A surface crowded with aspartate and glutamate, with hydrophobic patches in between, poses a chemical problem: a binder has to cover the nonpolar side chains without stranding the neighboring carboxylates away from water or a partner. The target here, a bacterial PqqD family protein, presents such a site to an antibody Fv. Every structure and every effect on binding below is a computational prediction, not a measurement.

Target sequence: MKPVIDLNAVCEKSPDVIAREIEDEILIVPLVAGIGDADDELYTLNETGQAIWQALDGRRTLNEVAALLAEEFDAPLDEVNTDVLGFTVELTGRGILVAKS

Starting Fv: VH: QVQLQQSGPRLVRPSQTLSLTCAISGDSVTNRNYSWSWIRQSPSRGLEWLGRTRFRLRLVNDYAVSVKSRITVNPDTSRNQFTLQLNSVTPEDTALYYCARTDEEGYIRLTGKTDYWGQGTLVTVSS VL: QSALTQPASVSGSPGQSITISCTGTSSDIRSYLGFNWYQQHPDKAPKVLLYEDSKRYSGVSSRFSGSKSGNTASLTISGLQAEDQADYHCSSLVLKGRLVFGGGTKLTVL

The predicted pose of the binder on its target:
Amino acid sequence: MKPVIDLNAVCEKSPDVIAREIEDEILIVPLVAGIGDADDELYTLNETGQAIWQALDGRRTLNEVAALLAEEFDAPLDEVNTDVLGFTVELTGRGILVAKS
Amino acid sequence: QVQLQQSGPRLVRPSQTLSLTCAISGDSVTNRNYSWSWIRQSPSRGLEWLGRTRFRLRLVNDYAVSVKSRITVNPDTSRNQFTLQLNSVTPEDTALYYCARTDEEGYIRLTGKTDYWGQGTLVTVSS
Amino acid sequence: QSALTQPASVSGSPGQSITISCTGTSSDIRSYLGFNWYQQHPDKAPKVLLYEDSKRYSGVSSRFSGSKSGNTASLTISGLQAEDQADYHCSSLVLKGRLVFGGGTKLTVL
Repeated sequence: MKPVIDLNAVCEKSPDVIAREIEDEILIVPLVAGIGDADDELYTLNETGQAIWQALDGRRTLNEVAALLAEEFDAPLDEVNTDVLGFTVELTGRGILVAKS
Repeated sequence: QVQLQQSGPRLVRPSQTLSLTCAISGDSVTNRNYSWSWIRQSPSRGLEWLGRTRFRLRLVNDYAVSVKSRITVNPDTSRNQFTLQLNSVTPEDTALYYCARTDEEGYIRLTGKTDYWGQGTLVTVSS
Repeated sequence: QSALTQPASVSGSPGQSITISCTGTSSDIRSYLGFNWYQQHPDKAPKVLLYEDSKRYSGVSSRFSGSKSGNTASLTISGLQAEDQADYHCSSLVLKGRLVFGGGTKLTVL
């Protein structure tokens, strides 16, 4: 059973990936087999994904991440919550993020 | 049901500003899952993406490097349309201009799928 | 020139299969990003045929198929018909989610 990710979760970047900034984009590079959907798959974050990625520190809950981003972007909190959850579920499912207790 | 209808002048003199409008029906210019693009086509360069506008977290505009200093793409949410302004045009800007809808769903991989296109506007830049 | 290279023209006879290639020639083209294909008849806007290398858009005939190997995408049209005579464009994404298009391929059905 996979754990359910909700806004009370704390997530951190997997130690099995590295992030490289290339020309103001974030490229995520798996370091081991089994990360992502296919072997050697690389990922490029879009602008929304980059903002969320940069706000994840392994200490804040997703609620707290969303609140920071909503304030920073002057955006509706419910929309930011949707993006933070969607991002986190997607990347956790690929092994790029991992949930902490 | 999504339809993009273009309007704007077909003849522009060198050094002036080219302005085109794209009216959207069947969708919203503020739809978070899509961006709204301008793409032009000429015999010498083929299809050339110029830029986009989109709403996610905030309004985001991106432009091709080749025109970045001269281009503006603006949404008009009250009229459900978006515009192209290209300043300081030259005869090399003569082309068939399209507006189009591009898929922006997701966070980590964009498809770039462009599924709805306007009818096209042939703009001639000439004295 | 385009960061995506296509042959300028291809021809085939009715009933044959043909393949149009699209090769990334710039470091900006990433093999892990998907390629899209568009069909354009004279005086018409392009219509999307394939996306994510091989997925057919709704209503597109199974005669159109796609594949990718490295930085080269391929569009294959089987059972060639007169109505397939058109220009074909590939596209992909580069940095910052910007779109690039190939130079286009004119398909002539003889």

Binder residues carry H: or L: for the heavy or light chain, and target residues have no prefix. Numbering runs sequentially along each chain rather than by an antibody scheme.

At the start, H:Y107 of CDR-H3 pairs its backbone with N46 and lies against T48, D83, G86 and F87, while H:I108 meets Y43, L45, L91 and R94. CDR-H2 covers E47, T48, F73 and V80, and CDR-L3 faces the acidic run from E23 to E25. Each mutant is built on, and compared with, the best design so far, called the working design.

With H:R56Q/L:L95R, predicted affinity rises. In CDR-H2, H:Q56 gives up the arginine's salt bridge to D83 but hydrogen bonds to N46 and T48, whose neutral polar groups suit an amide. L:R95 only brushes E23 and E25, where leucine packed, though its charge plausibly complements them. Either replacement could be responsible, and both enter the working design.

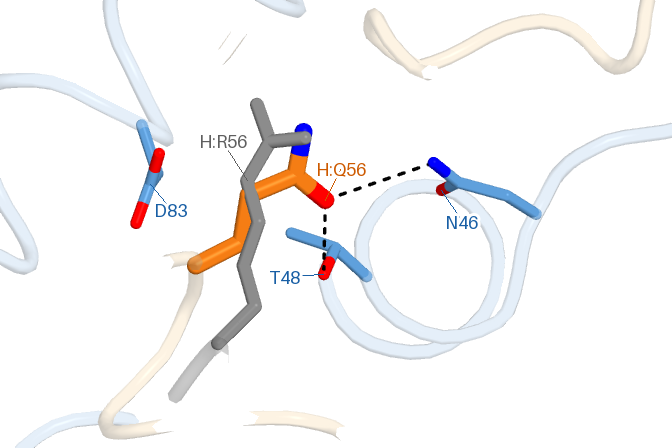
H:R56Q near N46, T48 and D83, with the old side chain gray, the new one orange and target residues blue. Here and below, any dashes link polar atoms that lie close in one sampled model; a bond that most other predictions lack is treated as absent in the text.

H:L57I/H:E105T lowers predicted affinity. H:I57 still rests on T48, F73 and V80 and also reaches L69, but its backbone hydrogen bond to D83 disappears, as does a salt bridge from H:R109 to E47. Position H:105 has no lasting contact in either form. The extra packing may not repay the polar losses, and the pair is dropped.

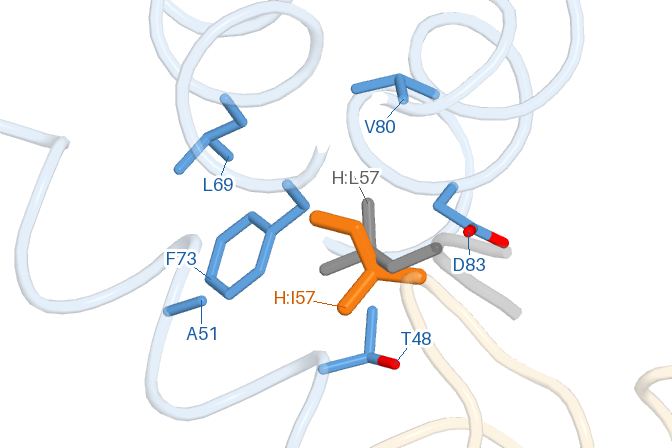
H:L57I among T48, L69, F73, V80 and D83.

For H:Q56H/H:R109V, predicted affinity falls. Histidine keeps the hydrogen bond to T48 but misses N46. Valine preserves the backbone pairing with T44, which needs no particular side chain, but cannot replace the arginine's salt bridge to E47. Each replacement removes a polar link, and neither is kept.

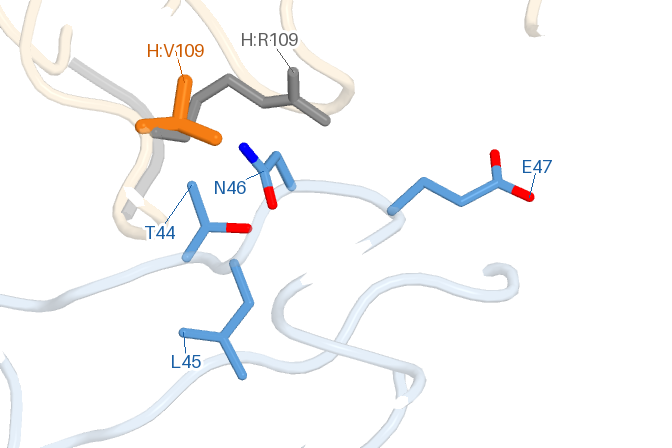
H:R109V beside T44, N46 and E47.

The mutant H:R58L/H:I108H also loses predicted affinity and is set aside. Position H:58 shifts from A75 and P76 onto F73. H:H108 keeps Y43 and hydrogen bonds to E90, but leaves L91 and R94, suggesting that a polar ring covers this patch less well than an aliphatic chain.

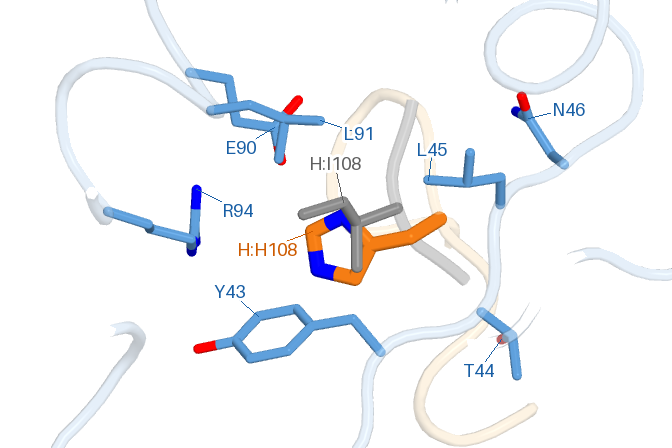
H:I108H with Y43, E90, L91 and R94.

H:R58F/L:L33K raises predicted affinity. H:F58 leaves A75 and P76 to lie against E47 and F73, where a ring can plausibly profit from an aromatic neighbor. In CDR-L1, L:33 trades a glancing contact with T44 for one with E41. Elsewhere, H:R52 gains a salt bridge to E47 and L:R95 settles against E23. Both replacements are carried forward, their separate contributions unknown.

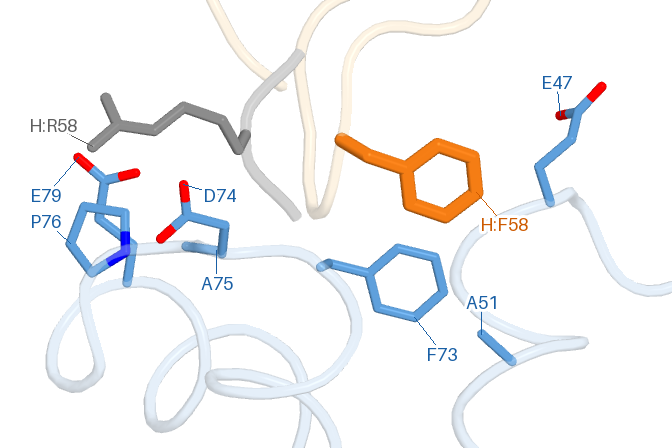
H:R58F near E47, F73, A75 and P76.

With H:Q56N/L:K33E, predicted affinity falls sharply. Asparagine, a methylene shorter, still hydrogen bonds to T48 but no longer packs against it. L:E33 loses touch with E41, as might be expected of like charges. CDR-H3 also sheds contacts with L45, E90 and L91, so the disturbance extends beyond the replaced residues. The working design stands.

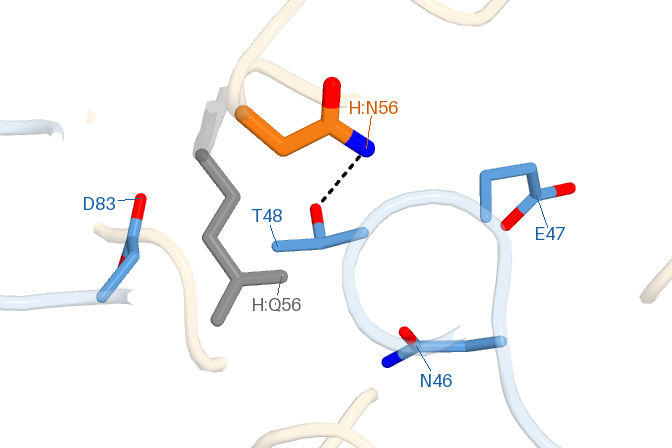
H:Q56N alongside N46, E47, T48 and D83.

H:L57I/H:G106L brings predicted affinity down and is discarded. H:L106 makes the same backbone hydrogen bond to N46 as glycine, while H:I57 loses F73, V80 and its backbone bond to T48. Isoleucine has now appeared in two unfavorable mutants, hinting that branching close to the backbone fits poorly here, although it is not tested alone.

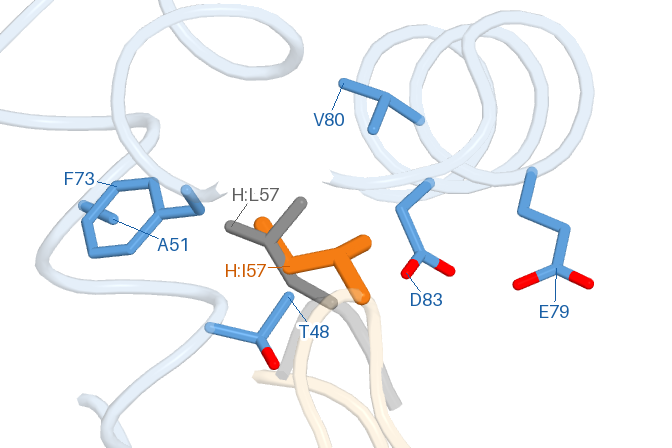
H:L57I with T48, F73, V80 and D83.

For H:Y107N/L:Y32N, predicted affinity drops steeply. The mutant cannot be placed reliably on the target, so its contacts are unknown. Small amides presumably cannot supply the broad packing of H:Y107 across T48, D83, G86 and F87, or that of L:Y32 on E41. Both tyrosines stay.

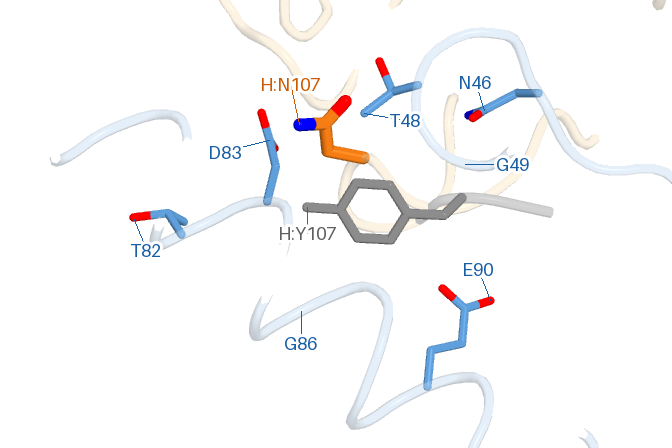
H:Y107N laid onto the working design's pose, near N46, T48, D83 and G86.

H:V60W/H:Y107F reduces predicted affinity. Phenylalanine retains the ring packing and backbone bonds but lacks the hydroxyl that bonds to D83. Tryptophan touches E47 as valine does, yet H:R52 and H:F58 both lose that residue, and H:R109 loses E25. The missing hydroxyl, crowding around E47 or both could be the cause, and neither replacement is adopted.

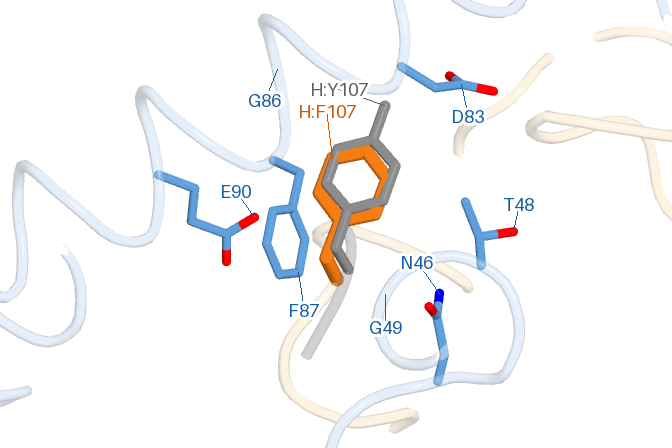
H:Y107F against T48, D83, G86 and F87.

With L:Y32E/L:K33R, predicted affinity again falls. The new residues leave E41 to rest on L42 and T44, respectively. Although CDR-H2 gains hydrogen bonds, the salt bridges from H:R52 to E47 and H:R109 to E25 break. Adding a carboxylate near an acidic loop may also carry a cost, and the working design is unchanged.

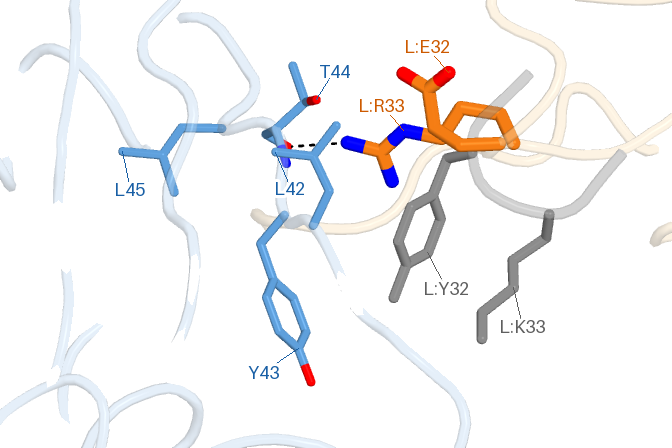
L:Y32E/L:K33R near L42, Y43 and T44, with the old binder laid onto the new pose.

With H:V29I/H:I108L, predicted affinity rises. H:L108 keeps Y43, L91 and R94 and adds L45 and E90, which suggests that moving the branch outward fits this patch better at the same size. H:29 has no stable target contact before or after, though an indirect effect is possible. In the light chain, L:I29 now meets L42 and L:R30 bonds to the backbone of I22. Both replacements join the working design.

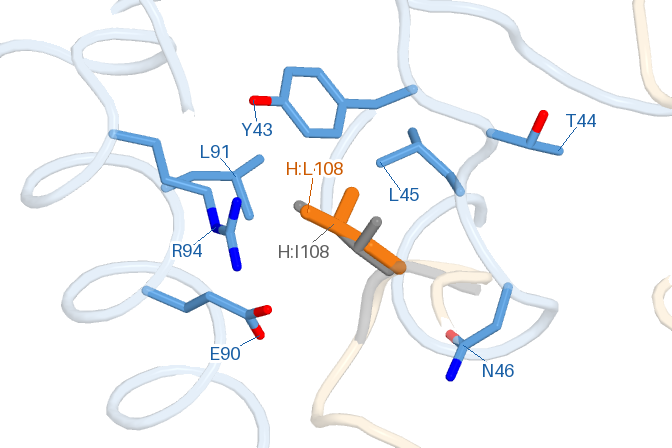
H:I108L among Y43, L45, E90, L91 and R94.

H:V60S/L:S31N lowers predicted affinity and is not retained. Serine only grazes E47, and H:D62 now lies close to that same carboxylate. L:31 makes no persistent contact either way. Valine may provide useful packing at a size between serine and tryptophan.

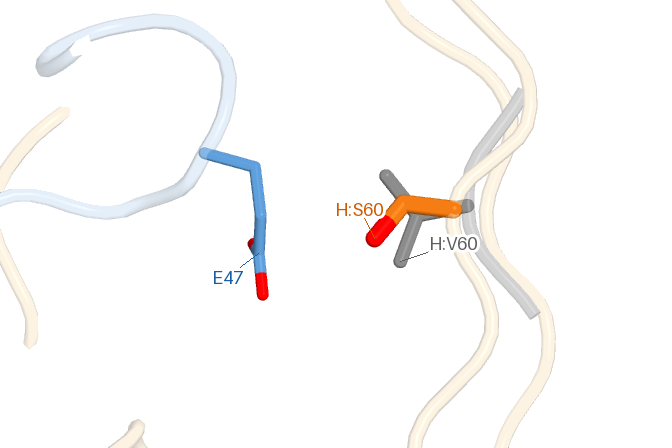
H:V60S next to E47.

The mutant H:R32E/H:L108E shows a large fall in predicted affinity. In CDR-H1, a salt bridge to D83 becomes an encounter between like charges. H:E108 gains a salt bridge to R94 and a hydrogen bond to Y43, but sits near D37 and E90 and abandons L45 and L91. The new ion pair apparently cannot offset the repulsion and lost packing, so the mutant is rejected.

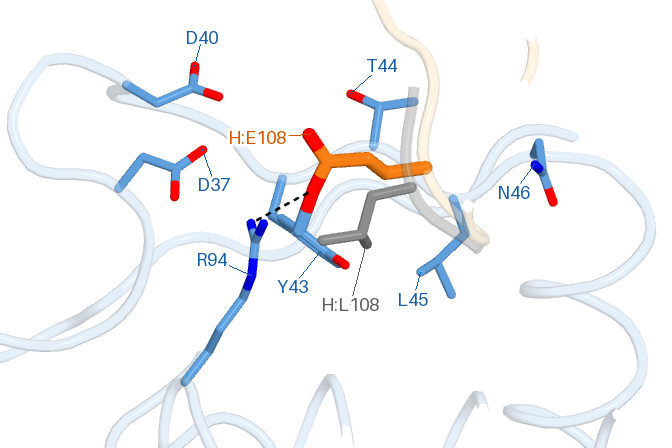
H:L108E with D37, Y43, L45 and R94.

For H:F58R/L:R95G, predicted affinity also falls steeply. The restored arginine touches F73 but not E47, and glycine has no side chain to continue the salt bridge from L:R95 to E23. New salt bridges form elsewhere, but H:R52 loses E47, H:L57 loses V80 and H:L108 loses L45. The loss cannot be divided between the replacements, and both are dropped.

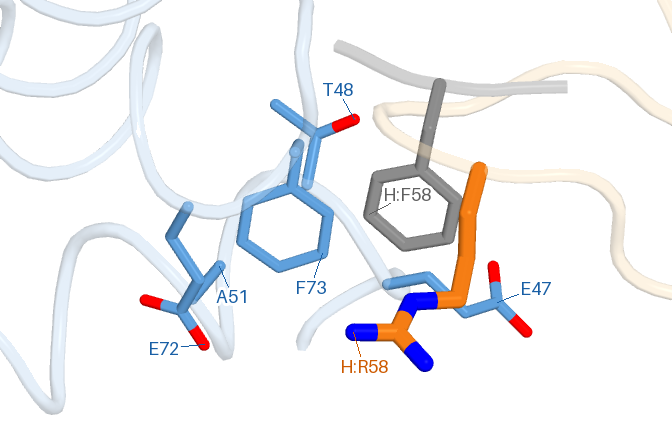
H:F58R near E47, T48 and F73.

H:R54L/H:E105R leaves predicted affinity about level. H:R54 only skims N46, and neither new residue holds on to the target. Even a charge reversal seems to matter little at a position with no partner. The working design remains as it is.

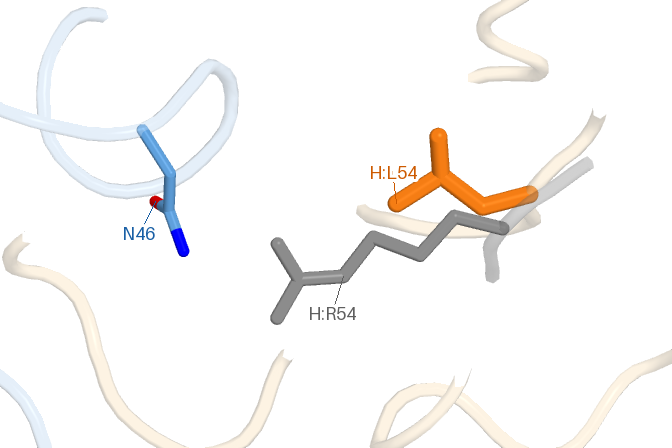
H:R54L in the vicinity of N46.

The best design overall carries H:V29I/H:R56Q/H:R58F/H:I108L/L:L33K/L:L95R. Its predicted affinity is far above that of the start, and its interface is modelled with confidence.

Final Fv: VH: QVQLQQSGPRLVRPSQTLSLTCAISGDSITNRNYSWSWIRQSPSRGLEWLGRTRFQLFLVNDYAVSVKSRITVNPDTSRNQFTLQLNSVTPEDTALYYCARTDEEGYLRLTGKTDYWGQGTLVTVSS VL: QSALTQPASVSGSPGQSITISCTGTSSDIRSYKGFNWYQQHPDKAPKVLLYEDSKRYSGVSSRFSGSKSGNTASLTISGLQAEDQADYHCSSLVRKGRLVFGGGTKLTVL

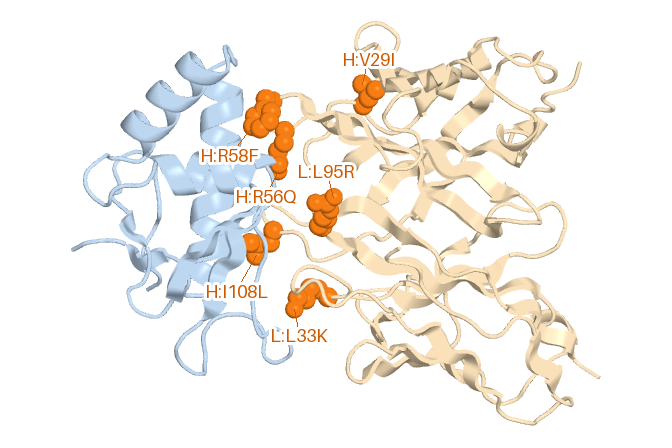
The final complex, with the target pale blue, the binder pale orange and the side chains that differ from the start as orange spheres.

Because the replacements come in pairs, preferences at single positions are inferences. The predictions favor a CDR-H3 that pairs its backbone with T44 and N46, with tyrosine at H:107 for both ring and hydroxyl, leucine at H:108 for the patch around L45 and L91, and arginine at H:109 for E25 and E47. In CDR-H2 they favor glutamine at H:56 to reach N46 and T48, leucine at H:57 and phenylalanine at H:58 around F73, and a compact valine at H:60. Positive side chains suit places where a carboxylate is within reach: H:R32 at D83, H:R52 at E47, and L:R30 and L:R95 at E23. In CDR-L1, tyrosine at L:32 with lysine at L:33 fares best. The predictions argue against new acids facing this surface, polar residues at H:108, isoleucine at H:57, and trimming away the side chains that supply packing or salt bridges.